Interviewer: The target is a DUF6881 domain-containing protein from Streptomyces: MERAKFVEYWKVDWLHDFQNEPTRFYSEIGHDGYEVRKIQHYRDGRRLKADEFHESAEIGLSEIPVGAIEDVASQPDFAACLINREEFEQAWQSASWSTGVSGSPSKET

The starting design is a 94-residue minibinder: MKELTVEFDVFPSEDKPLSRLGVRFDVFDEDGKEVATVILKNISLPQVFAEGGSIEKVGQKLKELVEKNIDKFLDRVEEILEKEYGVPVEVFVQ

Modelled complex:
């Protein structure tokens, strides 16, 4: 049995006044600490998502392992907590791929 | 086994969106000739802030994150280069 089956889901709120930076992140974190899926909510109401095959200039998966959620939660401008898969999947279903980099639409077949 | 050295720097350094942090490794052969560039992107902003500091010091904190975790970064760089060269690769920081 592999220990690599453990998956964490993070919800991170970032308090700031920037107009074009995300205000909330949802992340699916694999056992090796890498993001597997990611969602970013923006102040203008956009909700963007990414996975291994669908990244853009606006959102993509960290190419290094993330750290511990407790370290993020200890920062004054961040509120972070673990969530369950159901909450992550609801956020995933309401998010959209970013335009312009989601892979080329091929000729249909 | 191929043995290479690297230098790194972080980006964006100024006016770019903070959610698009990355590290560029410039790769050199035994003669000091640059033979590749490896970019690791989308480094988690919350993780960088967890190193402590402020928005104005995010670049410095990213460098500190890289230095504290250099083995993980080099493992990834080696993995990418091994795929490119088709032989085992080991990289060292100058």
């Amino acid at each position: 049995m592999e220990r690599a089956k453990f998956v964490e889901y993070w919800k991170v709120d970032w308090l700031h006044d920037f107009q074009n930076e995300p205000t909330r992140f949802y992340s699916e974190i694999g056992h090796d600490g890498y993001e597997v899926r990611k969602i970013q909510h923006y102040r203008d109401g956009r909700r963007l998502k990414a996975d291994e095959f669908h990244e853009s200039a606006e959102i993509g998966l960290s190419e290094i392992p993330v750290g511990a959620i407790e370290d993020v939660a200890s920062q004054p401008d961040f509120a972070a907590c673990l969530i369950n898969r159901e909450e992550f999947e609801q956020a995933w279903q309401s998010a959209s791929w970013s335009t312009g980099v989601s892979g080329s639409p091929s000729k249909e077949t | 086994m191929k043995e290479l050295t690297v230098e790194f720097d972080v980006f964006p350094s100024e006016d770019k969106p903070l959610s698009r942090l990355g590290v560029r490794f410039d790769v050199f052969d035994e003669d000091g000739k640059e033979v590749a560039t490896v970019i690791l992107k989308n480094i988690s902003l919350p993780q960088v802030f967890a190193e402590g500091g402020s928005i104005e010091k995010v670049g410095q904190k990213l460098k500190e994150l890289v230095e504290k975790n250099i083995d993980k970064f080099l493992d990834r760089v080696e993995e990418i280069l091994e795929k490119e060269y088709g032989v085992p690769v080991e990289v060292f920081v100058q």

How does it sit?

Designer: It leans mainly on its loops. Binder L18, S19 and R20 meet the target around W14, F18, E21 and A57. Binder residues 40 to 43 follow the target's G60 to I64 loop, and binder P46 rests in a hydrophobic patch of target V12, F25, V72 and F78. All structures and binding changes here are computed, not measured.

Interviewer: Is this binder improved by L18→V + S19→K + F49→E?

Designer: It appears not; predicted binding worsens sharply. Originally, binder L18 lies against target W14 and F18, S19 hydrogen-bonds to target E21, and F49 touches target F78. The variant cannot be placed reliably, so its contacts offer no explanation.

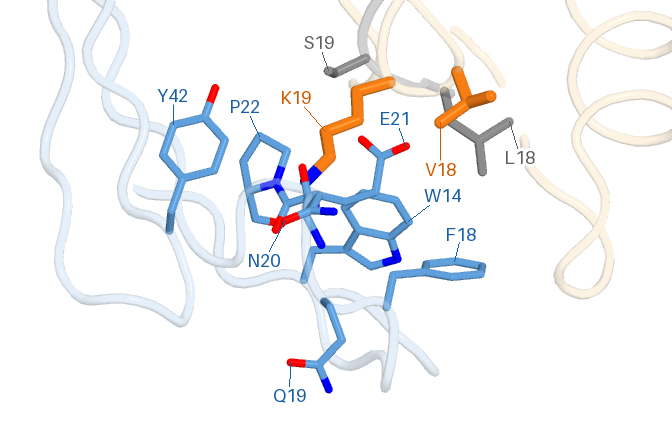
S19→K and L18→V overlaid on the earlier pose near target W14, F18 and E21, with old side chains gray, new ones orange and target residues blue. Throughout, dashed lines are the polar contacts of just the one model drawn; the description keeps to bonds found in a majority of the models.

Interviewer: Does L18→E + S19→N + L40→I + Q47→E confer improved recognition of the target?

Designer: No, predicted recognition is far worse, with no dependable pose. Binder L40 and Q47 originally touch target E63 and V66, respectively. A glutamate replacing binder L18 may suit neither the target's aromatic rings nor its acidic E21, but that swap isn't isolated.

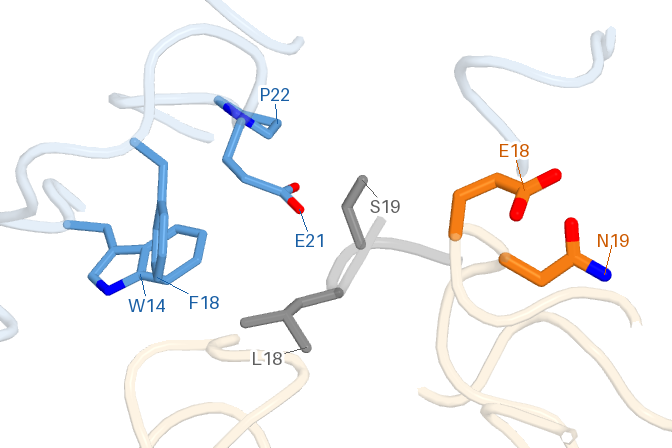
L18→E and S19→N overlaid on the earlier pose beside target W14, F18, E21 and P22.

Interviewer: Weaker or stronger: the binder with L45→I + P46→M + V58→I?

Designer: Stronger, by prediction, and this becomes the running best. Binder I45 keeps target W14 and adds target F78. M46 covers the same patch as the proline and adds a backbone hydrogen bond to target Q75. Flexible methionine may fit that patch better, though the credit can't be divided. Binder position 58 has no steady contact either way.

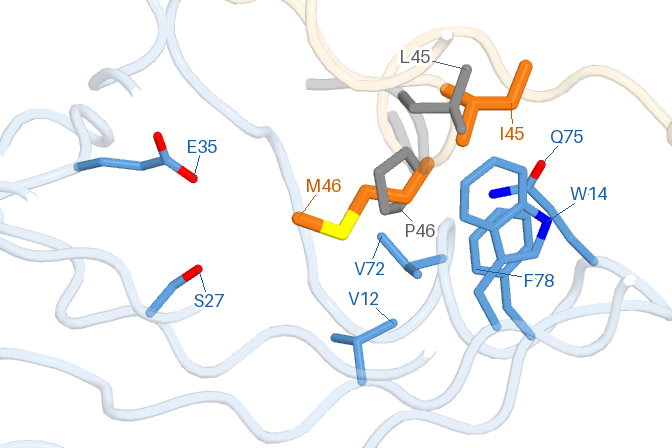
P46→M and L45→I among target V12, W14, V72, Q75 and F78.

Interviewer: Is the running best improved by T37→N + N42→Y + M46→I?

Designer: It appears not; modelled binding falls steeply, and the pose shifts. Binder I46 loses target F78 and Q75, perhaps because branched isoleucine lacks methionine's reach. Y42 trades a hydrogen bond to target L61 for a backbone bond with target E63, while N37 only grazes the target.

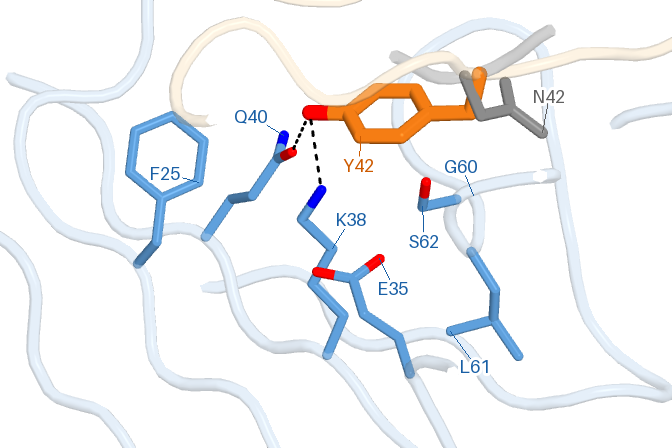
N42→Y near target G60, L61 and S62.

Interviewer: Does R20→W + K41→Q + F49→I improve recognition?

Designer: No, computed recognition worsens greatly. Binder W20 spreads along target A57 to G60 but lacks arginine's hydrogen bonds to the target backbone, and Q41 loses the bonds to target E63. Binder I49 gains target F78 as M46 loses it. Added nonpolar contact seems a poor substitute for those bonds.

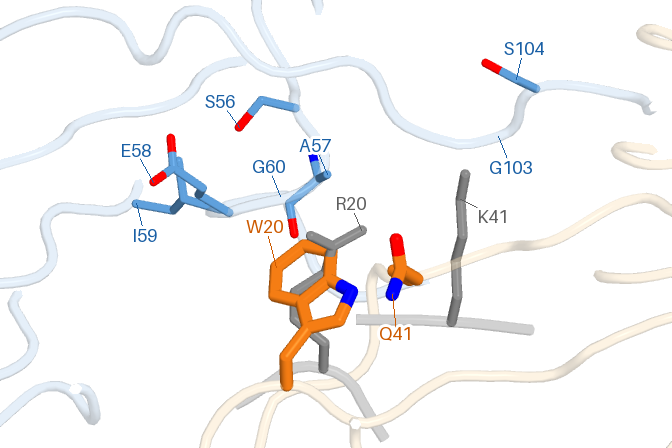
R20→W and K41→Q with target S56 to G60.

Interviewer: Weaker or stronger with K41→E + N42→F + F49→A?

Designer: Much weaker, in the prediction. The pose moves: binder F42 leaves target G60 and L61 for I64, and A49 touches target F78 instead of Q75. Binder E41 retains backbone pairing with target E63 but brings a like charge, which may be unfavorable.

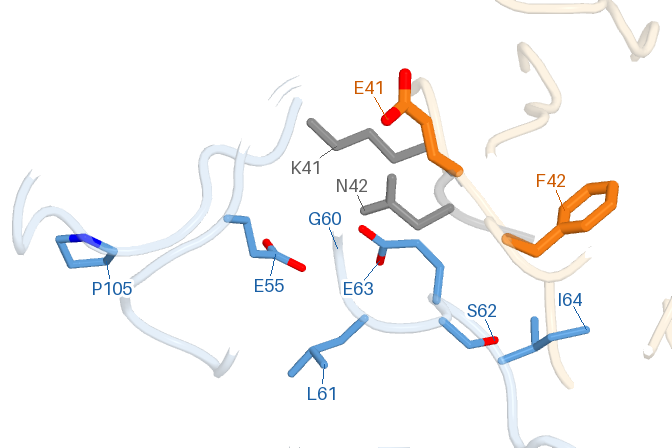
N42→F and K41→E along target G60 to I64.

Interviewer: Is the binder improved by R20→K + S44→R + F49→K?

Designer: It appears so; predicted binding improves, and all three carry forward. Where binder S44 hardly reaches the target, R44 lies against target W10, S62 and V66 and forms a salt bridge with target E35, despite the target's positive K38 nearby. That reach plausibly helps. Binder K20 preserves the hydrogen bonds to the backbone of target S56 and A57, and K49 still touches target Q75.

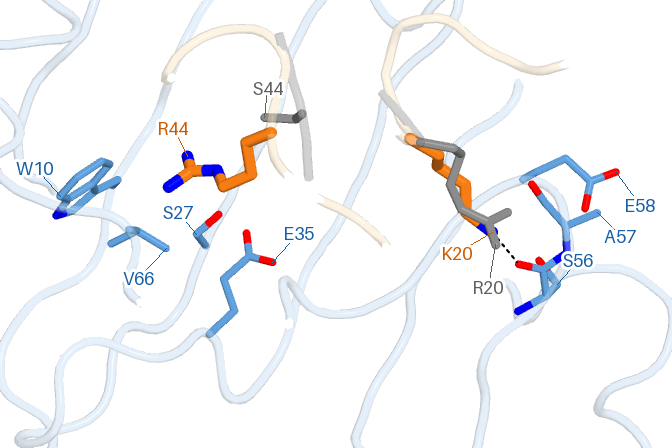
R20→K and S44→R with target W10, E35, S56, A57 and V66.

Interviewer: Does V10→P + G22→P + Q47→S + K61→S confer better recognition?

Designer: Yes, modelled recognition improves, making this the running best. The contacts don't clearly say why: binder S47 gives up target P65 and V66, and the other swapped positions make no steady contact. Backbone pairing with target E63 passes from binder K41 to N42. The prolines might stiffen the binder, but that is conjecture.

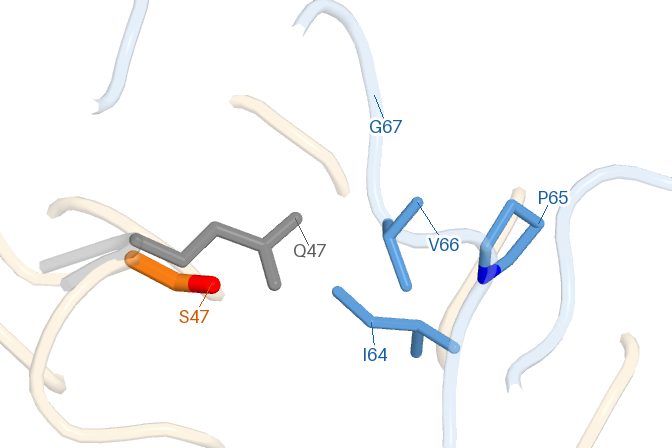
Q47→S beside target I64, P65, V66 and G67.

Interviewer: Weaker or stronger: the design with K20→R + M46→A + L62→V?

Designer: Far weaker, as computed. Binder R20 keeps the lysine's contacts, and position 62 stays off the interface. A46, however, no longer reaches target V12 and F25, so an underfilled hydrophobic patch is the likeliest cause.

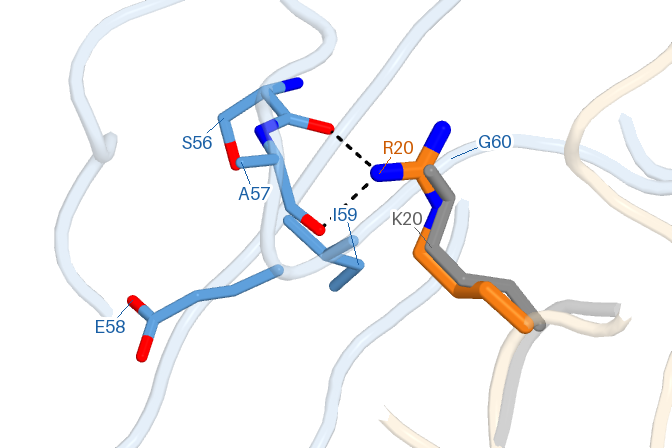
K20→R beside target S56 to G60.

Interviewer: Is the running best improved by P10→V + L18→P + R44→S + M46→A?

Designer: It appears not; expected binding drops a long way. Binder P18, lacking a backbone NH, loses the hydrogen bond to target E21. S44 merely brushes target S62 and V66, and A46 again lets go of target V12 and F25. Any of these could matter. Binder position 10 remains out of contact.

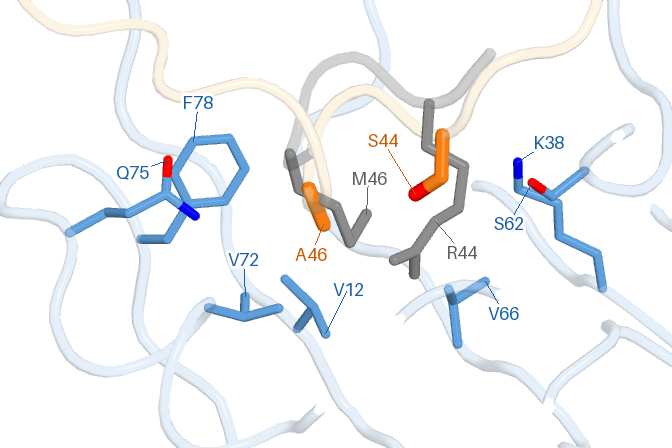
M46→A and R44→S with target V12, S62, V66, V72 and F78.

Interviewer: Does L18→E + V23→A + L40→I + I45→Y improve recognition of the target?

Designer: No, predicted recognition is much poorer, and no trustworthy pose emerges. In the running best, binder L18 touches target F18, and I45 touches target W14 and F78. Charge or extra bulk might disrupt those nonpolar contacts, but no single swap can be blamed.

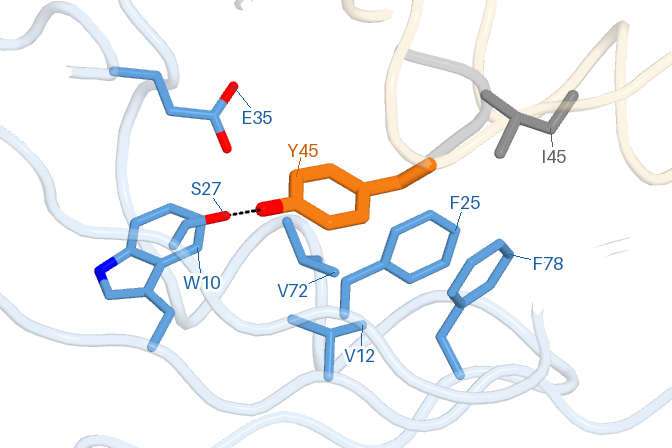
I45→Y near target W10, V12, F25 and F78.

Interviewer: Weaker or stronger with E7→K + Q60→E + F92→K?

Designer: Neither; predicted binding is about the same, so the running best stays. None of these binder positions holds a steady target contact before or after, which probably explains why the charge changes are tolerated.

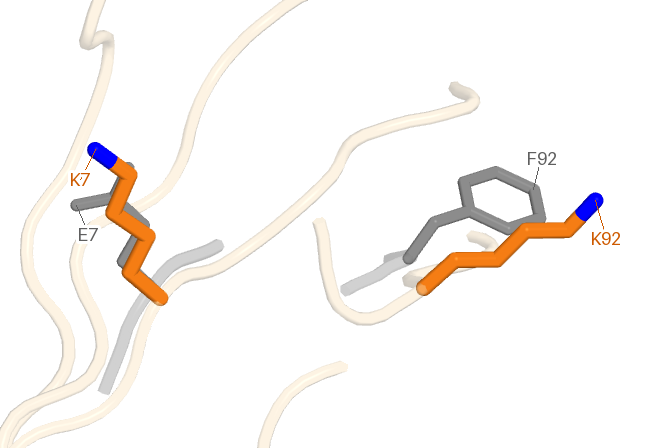
E7→K and F92→K, with no target residue close enough to draw.

Interviewer: Is the binder improved by S19→N + L40→I + I45→L?

Designer: It appears not; computed binding is far worse, and the placement is uncertain. Binder S19 normally sits against target P22 and F25, where space may be limited. Leucine at binder position 45 is compatible with the starting pose, so suspicion leans toward the other swaps or the combination.

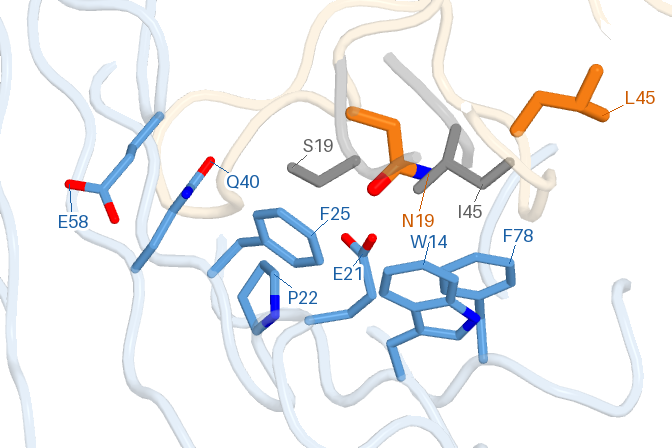
S19→N and I45→L overlaid on the earlier pose near target W14, E21, P22 and F78.

Interviewer: Does S13→K + K16→Q + R44→S + I45→V confer improved recognition?

Designer: No, modelled recognition declines heavily. Binder S44 loses arginine's contact with target S62 and its hydrogen bond to the backbone of target V66. V45 touches target F25 in place of F78. Binder positions 13 and 16 have little or no contact throughout, so the shortened side chains at 44 and 45 look more responsible.

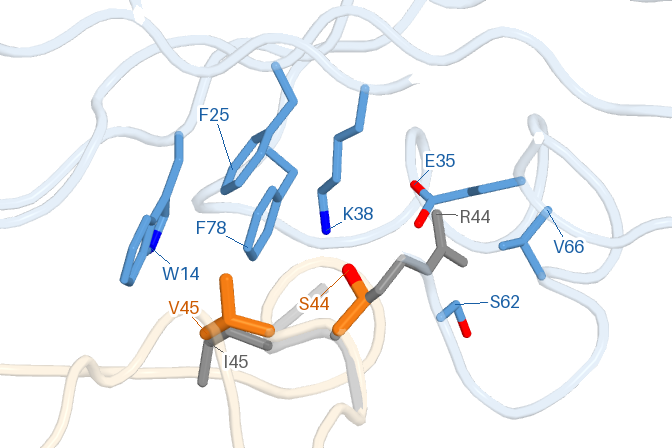
I45→V and R44→S among target W14, F25, K38, V66 and F78.

Interviewer: Weaker or stronger: the binder with M46→W + E51→Y + R76→K?

Designer: Much weaker, by prediction. Binder W46 keeps methionine's partners, and Y51 even adds contact with target W14, D77 and F78. But binder K76 lacks arginine's salt bridge to target E63, and N42 loses its backbone pairing there. Extra bulk on one side may unsettle the other.

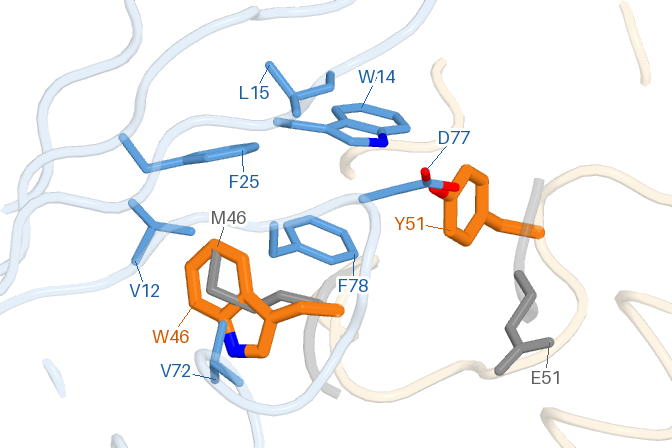
M46→W and E51→Y with target V12, W14, F25, D77 and F78.

Interviewer: Is the design improved by L18→Q + S19→R + R44→A?

Designer: It appears not; predicted binding deteriorates badly. The swaps replace the binder's side chains facing target F18 and P22 and remove the arginine that reaches target V66. Without a reliable pose, I can't say what the replacements do.

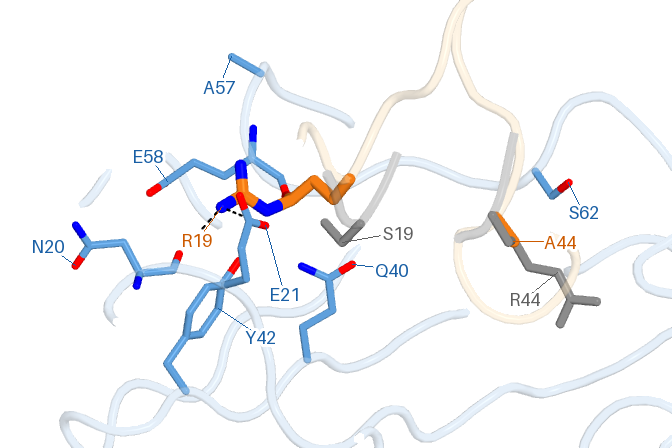
S19→R and R44→A near target E21, E58 and S62.

Interviewer: Does P17→R + I43→A + K72→I give better recognition?

Designer: No, computed recognition is far worse. Beforehand, binder P17 skims target E21, A57 and E58, I43 rests on target E63, and K72 meets target P65. Losing proline's rigidity or isoleucine's bulk could loosen the binder's loops, though the new pose is too uncertain to tell.

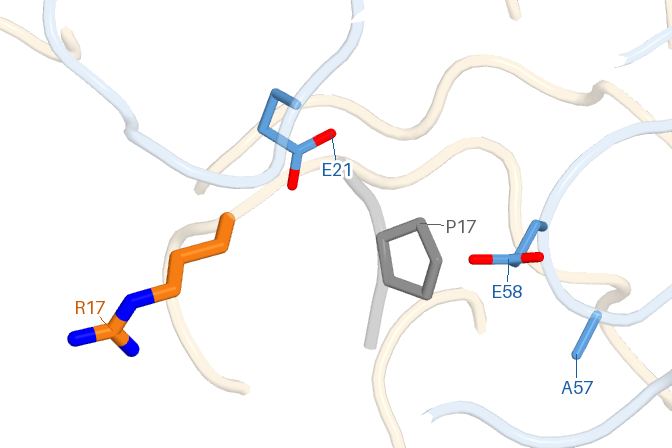
P17→R overlaid on the earlier pose beside target E21, A57 and E58.

Interviewer: Weaker or stronger with I43→H + R44→V + G52→H + R76→N?

Designer: Far weaker is the prediction, with no convincing placement. Valine cannot make binder R44's side-chain hydrogen bond to target V66, nor can asparagine make R76's salt bridge to target E63. Those are plausible costs, but the histidines may contribute too.

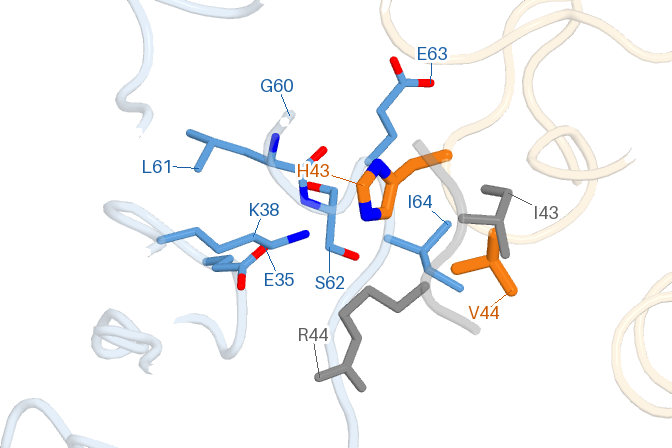
I43→H and R44→V near target E35, K38, S62 and E63.

Interviewer: Is the running best improved by K20→Q + M46→A + K49→F?

Designer: It appears not; modelled binding is much worse, and the binder shifts. Its Q20 bonds to the backbone of target E58 instead of S56 and A57, and A46 scarcely meets the target. Binder F49 gains target W14 and F78, apparently too little compensation, while N42 loses target E63.

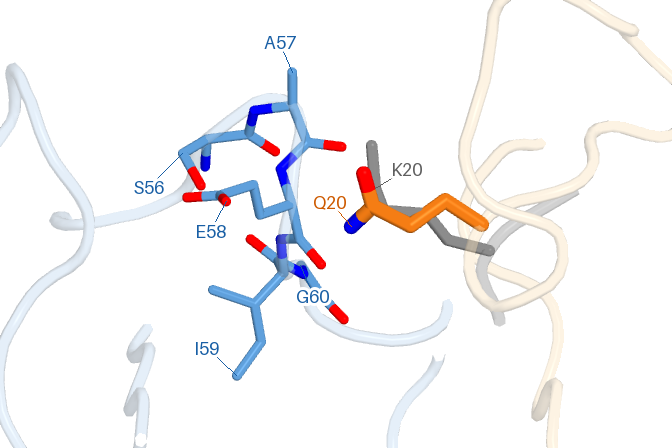
K20→Q alongside target S56 to G60.

Interviewer: Which design comes out best overall?

Designer: The one combining V10→P + R20→K + G22→P + S44→R + L45→I + P46→M + Q47→S + F49→K + V58→I + K61→S. It is predicted to bind far better than the start, with a confidently modelled interface. Its sequence is: MKELTVEFDPFPSEDKPLSKLPVRFDVFDEDGKEVATVILKNIRIMSVKAEGGSIEKIGQSLKELVEKNIDKFLDRVEEILEKEYGVPVEVFVQ

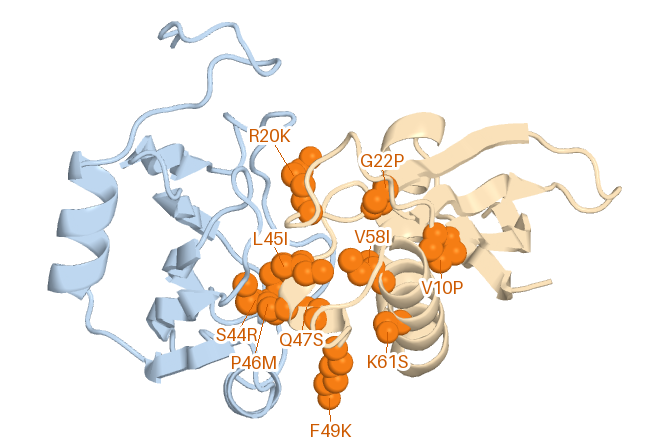
The final complex, target pale blue and binder pale orange, with side chains that differ from the start as orange spheres.

Interviewer: What does this target want from a binder?

Designer: The swaps come in groups, so each preference is an inference. The predictions favor a long, flexible hydrophobic side chain, methionine, at binder position 46, covering target V12, F25, V72 and F78, with isoleucine at 45 against target W14 and F78. They also favor keeping leucine at binder 18 and a small serine at 19, whose backbones bond to target E21.

Around those, they favor long, positive hydrogen-bond donors: binder K20 for the backbone of target S56 and A57, and R44 for that of target V66. Target E63 is a hub, held by binder residues 40 to 43, including hydrogen bonds from N42, and by a salt bridge from binder R76.

They disfavor designs that shorten binder 44 or 46, replace 18 or 19, or gain aromatic contact at the expense of those polar bonds.